# Comparing antibody variants against an Acholeplasmataceae iron chaperone

The target is an iron chaperone from Acholeplasmataceae: MKMNEAVQDYILKQPEPQQSILLEIERRIGLLFPNATEVLSYGVPAFKGERVFFFYGGFKAHVSVFPPLPLDHPLSESLKRYRNDKGNLLFKIKQPIPYDLIEGVAKALFELYHK

The starting antibody Fv, with its heavy chain (HC) and light chain (LC) each numbered sequentially: VH: EVQLVESGGGLVQPGGSLRLSCAASGFTFSDYNMNWVRQAPGKGLEWVGEIQSNLDGSTTHYAESVKGRFTISRDDSKNSLYLQMNSLKTEDTAVYYCARMNRYFEDNDFVADKDMPWGQGTTVTVSS VL: DIVMTQTPLSLSVTPGQPASISCKSSQSRLSLSIKSLLNWVLQKPGQSPQRLIYEASKRDSGVPDRFSGSGSGTDFTLKISRVEAEDVGVYYCMQMFQQPTFGQGTKLEIK

Here is the predicted structure of the unmutated complex.
């Protein structure tokens, strides 16, 4: 597992618990996509295959992964309670983080971007 | 005032090379993603590629039609964007624009930049 | 790859009359993100492109309020409530979510 220096700098500047959550996301997604490149893109950490497919970042009261899957995707029932009014996924830092669901999102996004 | 000025266009034979430049002013160039967009005679707009800001590692992306033949670079100390075009084909004939096309990741969404300046274009003709 | 399909490809409009241009995305599964980064761009004769609308419905600074954008899902619309002579040109929808792609363009002419 190899973390890009810019991604590492971003994550280490985050307060706890965001820092620990983002490190765990990076670790899990990195294992799923060992051939993907880790980059900082549009100011947040991202995984890139032939193109960037998964963004994640820390915010004041939550962490988020991007882009959101479409509302009719099979995972959407499981994702429903994490969506804001725009459909973006927010994982509040005071709630359990569903890492397995986040892995499912990453797999789905990879398929969407690399058919 | 934001200004983008392309230069370096001209006539070249198939298989040849050209290097385009885009001189930027009126903004902090290193903070912005920069793009090349082209328009063949009588045709629509086609995105060519981008180079991301210094903060984003100056990462490049290319349209499939130019991948492996074109290289985008930037020199932030000169506020300049470059397009190196190699192995040129007649279908590369176009007006080439540089454009500041940015999006940011804020408030849990991608946010478009409030401004999208374009240059005036420089013409590349690839012909026998 | 996200394909943006515009209709009509040309319009001839009497001054003062409305005009409407449709843009459809090939990717329903990305519709939330496409709307956030959906633009309308105008290229007037002999000029460089200029953005009119961003985020599907927001007007750029200096764009008259007779221009309005709307849409959701895969379907987006640009409307001009009262066409003026200065509105002639080619209108492109463009998404910036993935690598940018443009519609084919809609040429607007005055009748």
């Amino acid at each position: 597992m190899k973390m890009n220096e810019a991604v590492q700098d971003y994550i280490l500047k985050q307060p706890e618990p965001q820092q620990s959550i983002l490190l765990e996301i990076e670790r899990r997604i990195g294992l799923l996509f060992p051939n993907a490149t880790e980059v900082l893109s549009y100011g947040v950490p991202a995984f890139k295959g032939e193109r960037v497919f998964f963004f994640y970042g820390g915010f004041k009261a939550h962490v988020s992964v991007f882009p959101p899957l479409p509302l009719d995707h099979p995972l959407s029932e499981s994702l429903k309670r994490y969506r804001n009014d725009k459909g973006n996924l927010l994982f509040k830092i005071k709630q359990p983080i569903p890492y397995d669901l986040i892995e499912g999102v990453a797999k789905a996004l990879f398929e969407l971007y690399h058919k | 005032e934001v200004q983008l000025v392309e230069s370096g266009g001209g006539l070249v034979q198939p298989g040849g090379s050209l290097r385009l430049s885009c001189a930027a002013s009126g903004f902090t160039f290193s903070d912005y993603n920069m793009n090349w967009v082209r328009q063949a005679p009588g045709k629509g707009l086609e995105w060519v590629g981008e180079i991301q800001s210094n903060l984003d590692g100056s990462t490049t992306h290319y349209a499939e039609s130019v991948k492996g033949r074109f290289t985008i670079s930037r020199d932030d100390s000169k506020n300049s964007l470059y397009l190196q075009m190699n192995s040129l084909k007649t279908e590369d004939t176009a007006v080439y624009y540089c454009a500041r096309m940015n999006r940011y990741f804020e408030d849990n969404d991608f946010v478009a930049d409030k401004d999208m300046p374009w240059g005036q274009g420089t013409t590349v003709t690839v012909s026998s | 790859d996200i394909v943006m399909t515009q209709t009509p490809l040309s319009l001839s409009v009497t001054p003062g009359q409305p005009a409407s241009i449709s843009c459809k995305s090939s990717q329903s599964r990305l519709s939330l993100s496409i709307k956030s980064l959906l633009n309308w761009v105008l290229q007037k004769p002999g000029q460089s492109p200029q953005r009119l609308i961003y985020e599907a419905s927001k007007r750029d600074s200096g764009v008259p309020d007779r221009f309005s954008g709307s849409g959701s899902g895969t379907d987006f619309t640009l409307k001009i409530s009262r066409v003026e002579a200065e509105d002639v040109g080619v209108y492109y929808c463009m998404q910036m979510f993935q690598q940018p792609t443009f519609g084919q363009g809609t040429k607007l002419e005055i009748k």

Every structure and effect described here comes from a computer prediction, and nothing has been measured in a lab.

## Hydrogen bonds from CDR-H2 and CDR-H3

What happens when HC Q52→V and HC N108→M replace two amides with hydrophobic side chains? In the starting design, our first reference, HC Q52 in CDR-H2 hydrogen-bonds to target S41. HC N108 in CDR-H3 hydrogen-bonds to target H62 and S64, rests against H62 and L90, and bonds to N88 through its backbone.

Result: The pair is predicted to be deleterious, so the reference stays. The mutant cannot be placed on the target reliably, which leaves its contacts unknown. Losing hydrogen bonds or fitting in a long methionine could be costly, but neither mutation can be blamed alone.

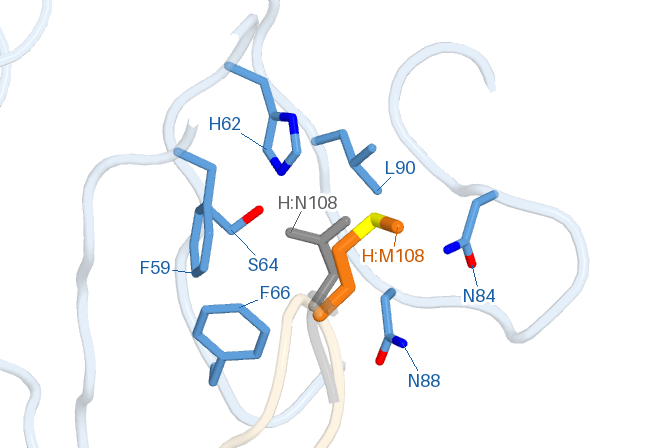
HC N108→M, with the old side chain in gray, the new one in orange, and target F59, H62, S64, F66, N84, N88 and L90 in blue. In every panel, a dashed line is a polar contact in that particular model; the discussion ignores those that don't recur across predictions.

## CDR-L1 and the target's proline-rich loop

How does the interface respond to LC R29→L? This CDR-L1 arginine lies against target P70 and L112, with its positive charge close to that of target K115.

Result: The mutant is expected to be a weaker binder and is set aside. Its position on the target is too uncertain for contacts to explain why. Removing a possible charge repulsion is apparently not enough to make up for whatever the arginine provides.

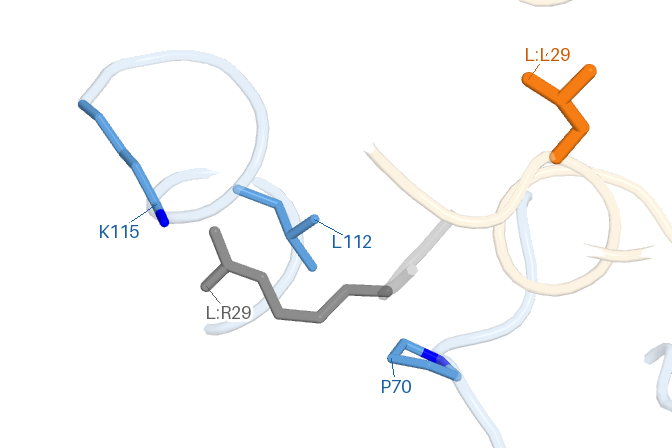
LC R29→L, overlaid on the reference's pose, beside target P70, L112 and K115.

What does LC S33→V do further along the same loop? The small, polar serine only grazes target P67 and P68.

Result: The modelled interface improves greatly, and this mutant becomes the reference. The valine settles against target F66 and P68, nonpolar rings that probably suit its methyl groups better than a hydroxyl.

Shifts elsewhere may also contribute. HC F105 gains a backbone-to-backbone hydrogen bond with target Y42 and contact with S64, and HC D107 gains a hydrogen bond to target H62. Meanwhile, HC N108 no longer rests on target H62, nor LC Q98 on target Y113.

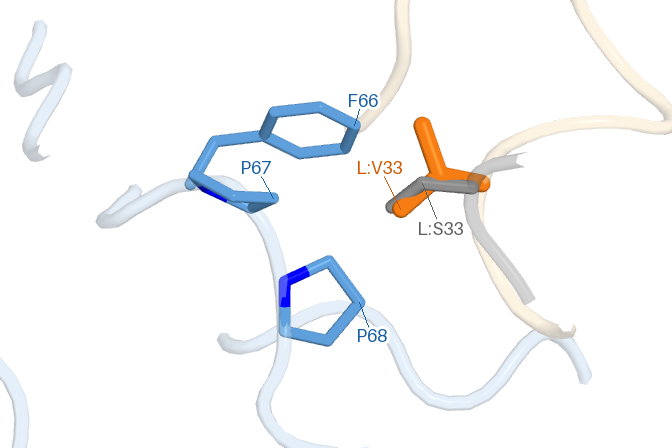
LC S33→V next to target F66, P67 and P68.

What about one more carbon at that position, with LC V33→I? The reference's valine touches target F66 and P68.

Result: This mutation is predicted to impair binding, and valine is kept. Isoleucine meets target P67 instead of F66 and P68, and the hydrogen bond from HC D107 to target H62 disappears. Taken together, serine, valine and isoleucine suggest a site that favors a nonpolar group but has limited room for it.

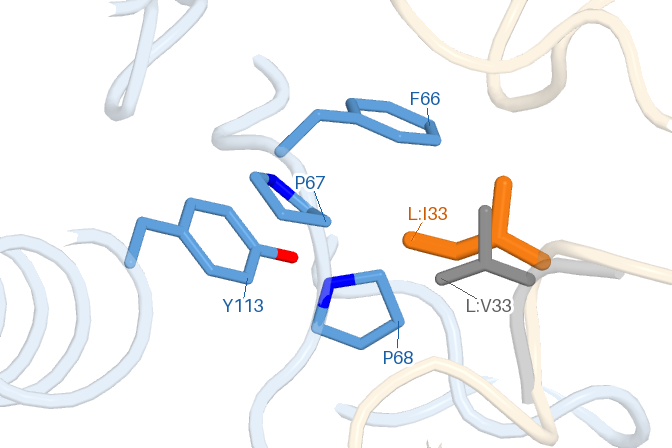
LC V33→I among target F66, P67, P68 and Y113.

How does an aromatic ring fare next door, with LC L32→Y? The leucine sits against target P68 and L71.

Result: The modelled interface deteriorates sharply, so the reference is unchanged. Tyrosine still touches target P68 but trades L71 for K86 and G87. LC V33 loses its own contact with target P68, and HC D107 loses a backbone hydrogen bond to target S64. The rigid, larger ring may not fit where leucine does, and so may disturb its neighbors.

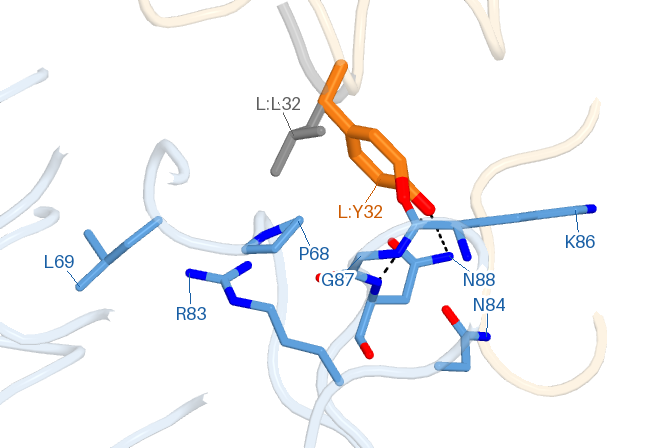
LC L32→Y with target P68, L69, R83, N84, K86, G87 and N88.

## The heavy chain around target Y42

What follows from HC R103→V in CDR-H3? The arginine both leans on target Y42 and forms a hydrogen bond with it.

Result: The mutation is predicted to be beneficial and is carried into a new reference. Valine keeps the contact with target Y42 without the hydrogen bond, which suggests that compact nonpolar packing is enough here.

Elsewhere, LC V33 picks up target P67, and LC E55 forms a salt bridge with target K86, although the like-charged LC K58 also comes near that lysine. The recently gained hydrogen bonds from HC F105 to target Y42 and from HC D107 to target H62 go, as does the contact of HC F105 with target S64.

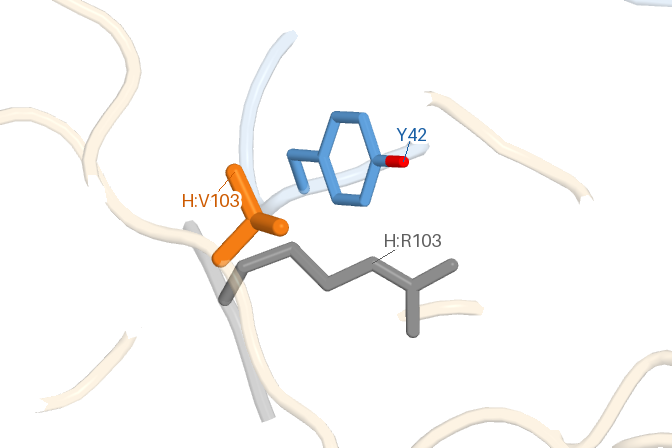
HC R103→V beside target Y42.

What is the effect of HC F110→L, a smaller hydrophobic residue in the same loop? In the current reference, the phenylalanine touches the rings of target Y42, F55 and F66.

Result: This mutant is expected to be a stronger binder and takes over as the reference. Of those rings, leucine retains only Y42. HC D109 gains a hydrogen bond to target N84, while HC N108 loses its backbone bond to target N88. The contacts alone do not explain the gain, though a smaller side chain might let CDR-H3 settle more comfortably.

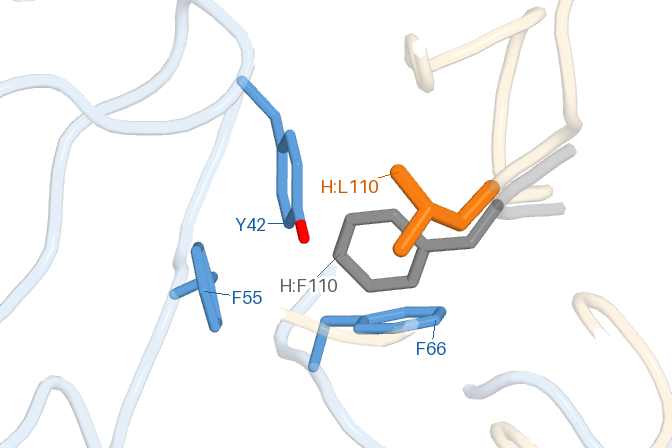
HC F110→L with target Y42, F55 and F66.

What happens with HC D56→A in CDR-H2? The aspartate lies against target S41 and hydrogen-bonds to the backbone of target Y42 and G43.

Result: Alanine is predicted to impair binding, so aspartate stays. The new residue makes no lasting contact with the target. HC L55 also lets go of target L40, and HC N108 loses its hydrogen bond to target S64. A carboxylate is a good partner for a loop's exposed backbone NH groups, and this one probably anchors CDR-H2.

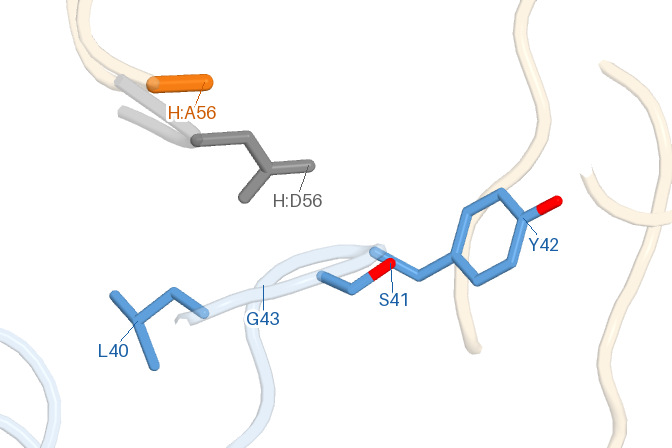
HC D56→A alongside target L40, S41, Y42 and G43.

How do HC N33→I and HC N108→G perform together? HC N33 in CDR-H1 only brushes target Y42, while HC N108 at this stage hydrogen-bonds to target S64 and touches L90.

Result: The combination is predicted to improve binding, and both mutations enter the reference. Isoleucine presses against target Y42, whereas glycine makes only glancing contact with target F59, H62, S64, F66 and N88. HC F105 gains contact with target F55, the HC D107 backbone hydrogen-bonds to target H62, and LC R29 bonds to the backbone of target L112.

Better cover for the tyrosine and a more flexible CDR-H3 are both plausible reasons, but neither mutation is tested alone.

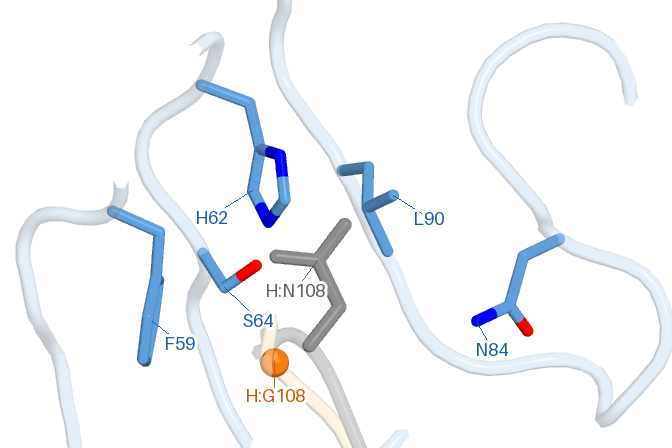
HC N108→G near target F59, H62, S64, N84 and L90.

## The target's K86 and R51 loops

What comes of pairing HC D109→S with LC L32→D? HC D109 in CDR-H3 hydrogen-bonds to target N84 and N88 and lies against K86, forming a salt bridge. LC L32 now touches target P68, L71 and G87.

Result: The pair is predicted to be strongly deleterious and is dropped. Serine keeps only the bond to target N88, the new LC aspartate merely skims target K86, and LC V33 loses target P67. The mutant gives up both a charge pair and a hydrophobic contact, and either or both could account for the decline.

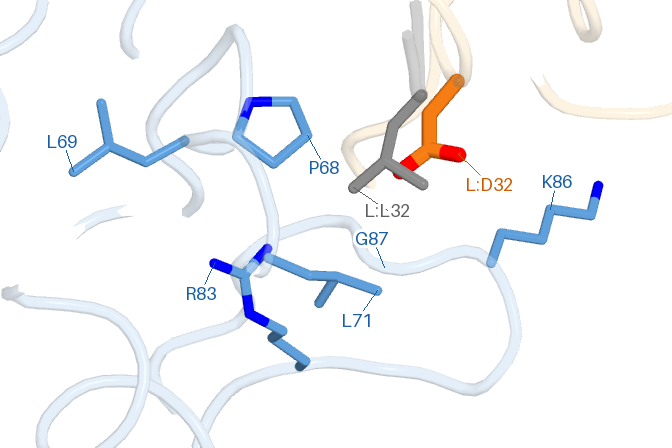
LC L32→D with target P68, L69, L71, R83, K86 and G87.

Where does LC Q98→L in CDR-L3 lead? The glutamine's backbone hydrogen-bonds to target Y42, and its side chain to the backbone of target V52.

Result: The mutation is predicted to be neutral, and the reference keeps glutamine. Leucine preserves the backbone bond and adds packing against target Y42, perhaps offsetting the lost bond to V52. LC R29 also loses its hydrogen bond to target L112 and ends up near the positive charge of K115.

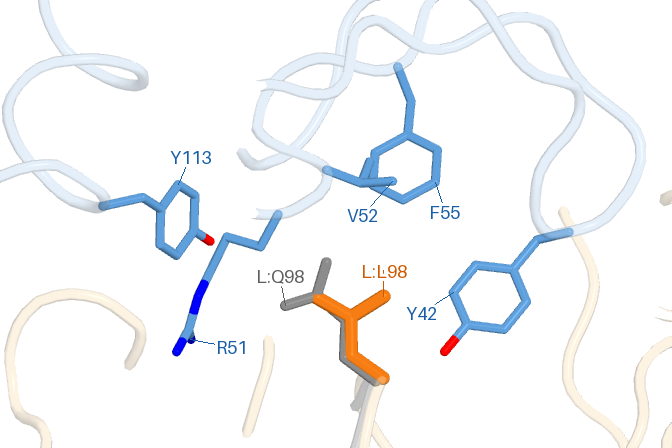
LC Q98→L among target Y42, R51, V52, F55 and Y113.

And what if HC D109→E is combined with LC Q98→Y? The HC aspartate engages target N84, K86 and N88, and the LC glutamine bonds to target Y42 and V52.

Result: The modelled interface deteriorates, so neither mutation is kept. Glutamate holds on to target K86 and N88 but loses N84. Tyrosine lies against target R51, V52 and Y113 and keeps the bond to V52, but not the one to Y42.

HC D107 also loses its backbone bond to target H62, LC L32 leaves target G87, and LC F97 leaves target Y42. The larger side chains may displace their neighbors, although their separate effects are unknown.

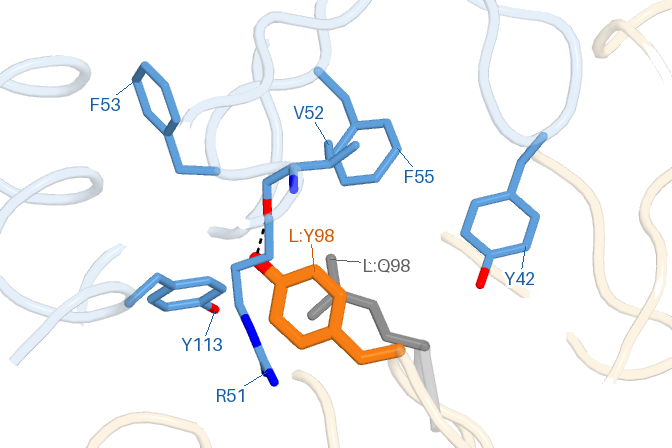
LC Q98→Y with target Y42, R51, V52, F53, F55 and Y113.

## The light-chain rim and the aromatic center

What does LC S28→I change at the edge of CDR-L1? The serine makes only faint contact with target P70.

Result: The modelled interface is about as good as before, and the reference stands. Isoleucine finds no stable partner on the target, although LC V33 regains target P68. This position probably lies too far out for extra hydrophobic surface to matter.

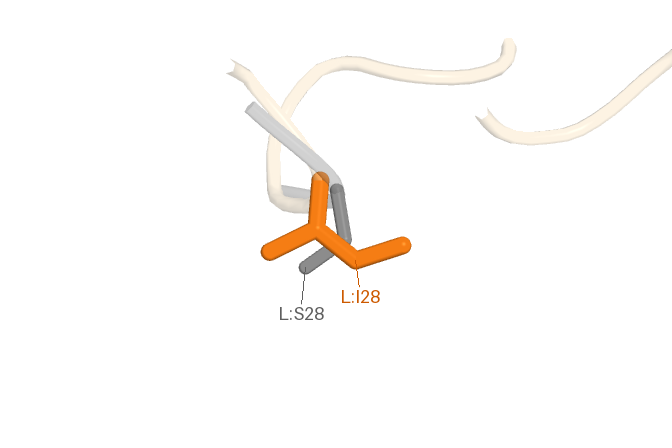
LC S28→I, with no target residue near enough to be drawn.

How does a shorter acid, LC E55→D, behave in CDR-L2? The glutamate forms a salt bridge with target K86.

Result: Binding is expected to stay much the same, so glutamate remains. Aspartate still pairs with target K86, while HC D109 loses its own salt bridge to that lysine. The long, flexible lysine can presumably reach either acid at this LC position.

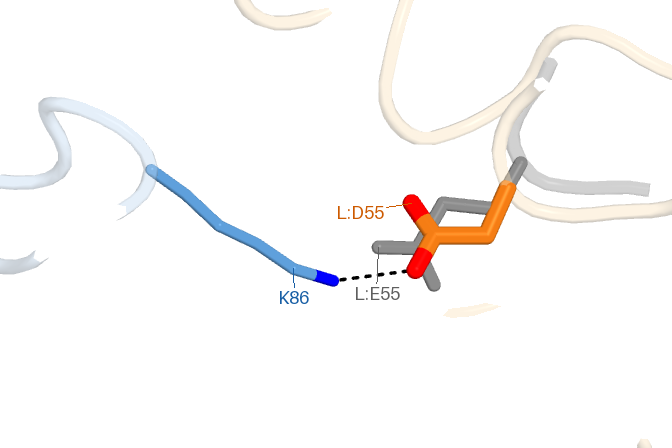
LC E55→D beside target K86.

What happens when HC F105→W enlarges a ring in CDR-H3? The phenylalanine nestles among target Y42, V44, F55, F59 and F66.

Result: Tryptophan is predicted to be neutral and is not adopted. It touches the same residues and adds a hydrogen bond to the backbone of target Y42. However, HC D56 loses contact with target L40, and framework residue LC D1 loses its salt bridge with target R51, so gains and losses may cancel.

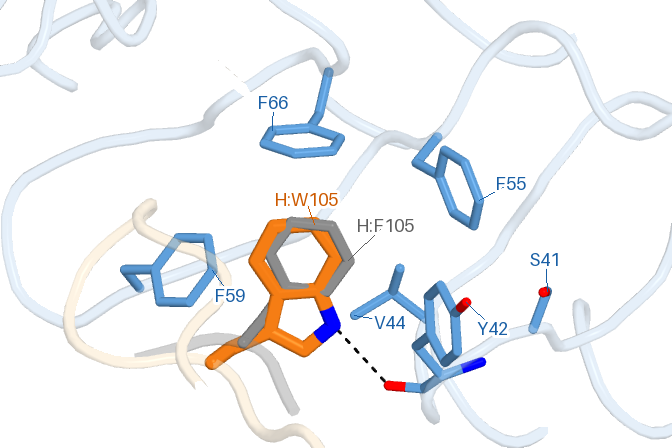
HC F105→W among target S41, Y42, V44, F55, F59 and F66.

## What this target wants from a binder

The best design in the series carries LC S33→V together with HC N33→I, R103→V, N108→G and F110→L. Its interface is modelled with confidence, and it is expected to be a much stronger binder than the start.

Its sequence: VH: EVQLVESGGGLVQPGGSLRLSCAASGFTFSDYIMNWVRQAPGKGLEWVGEIQSNLDGSTTHYAESVKGRFTISRDDSKNSLYLQMNSLKTEDTAVYYCARMNVYFEDGDLVADKDMPWGQGTTVTVSS VL: DIVMTQTPLSLSVTPGQPASISCKSSQSRLSLVIKSLLNWVLQKPGQSPQRLIYEASKRDSGVPDRFSGSGSGTDFTLKISRVEAEDVGVYYCMQMFQQPTFGQGTKLEIK

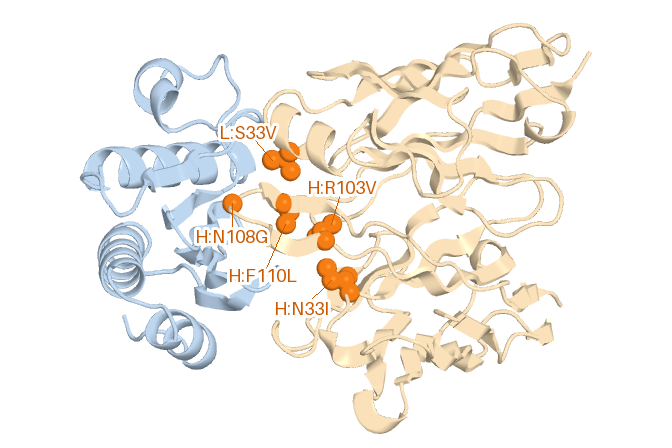
The whole final complex, with the target in pale blue, the binder in pale orange and side chains that differ from the start as orange spheres.

The predictions favor a hydrophobic center over target Y42, F55 and F66. HC F105 and LC F97 supply aromatic rings, with tryptophan tolerated at HC 105. Around them, aliphatic HC V103 and L110 cover target Y42, as does HC I33, whose benefit is seen only together with HC G108. Along the target's proline-rich loop, the preferred residues are valine at LC 33 and leucine at LC 32, with arginine favored over leucine at LC 29.

Among polar contacts, the models favor aspartate at HC 56 for the backbone of target Y42 and G43, and acids facing target K86. Either acid serves at LC 55. Aspartate appears the safer choice at HC 109, though its replacements are tested only in double mutants.

The predictions argue against residues bulkier than valine at LC 33, tyrosine at LC 32 and loss of the HC D56 carboxylate. Paired mutations also cast doubt on aspartate at LC 32, tyrosine at LC 98, valine at HC 52 and methionine at HC 108. Overall, they favor nonpolar side chains sized to the target's rings, with the polar anchors around them left in place.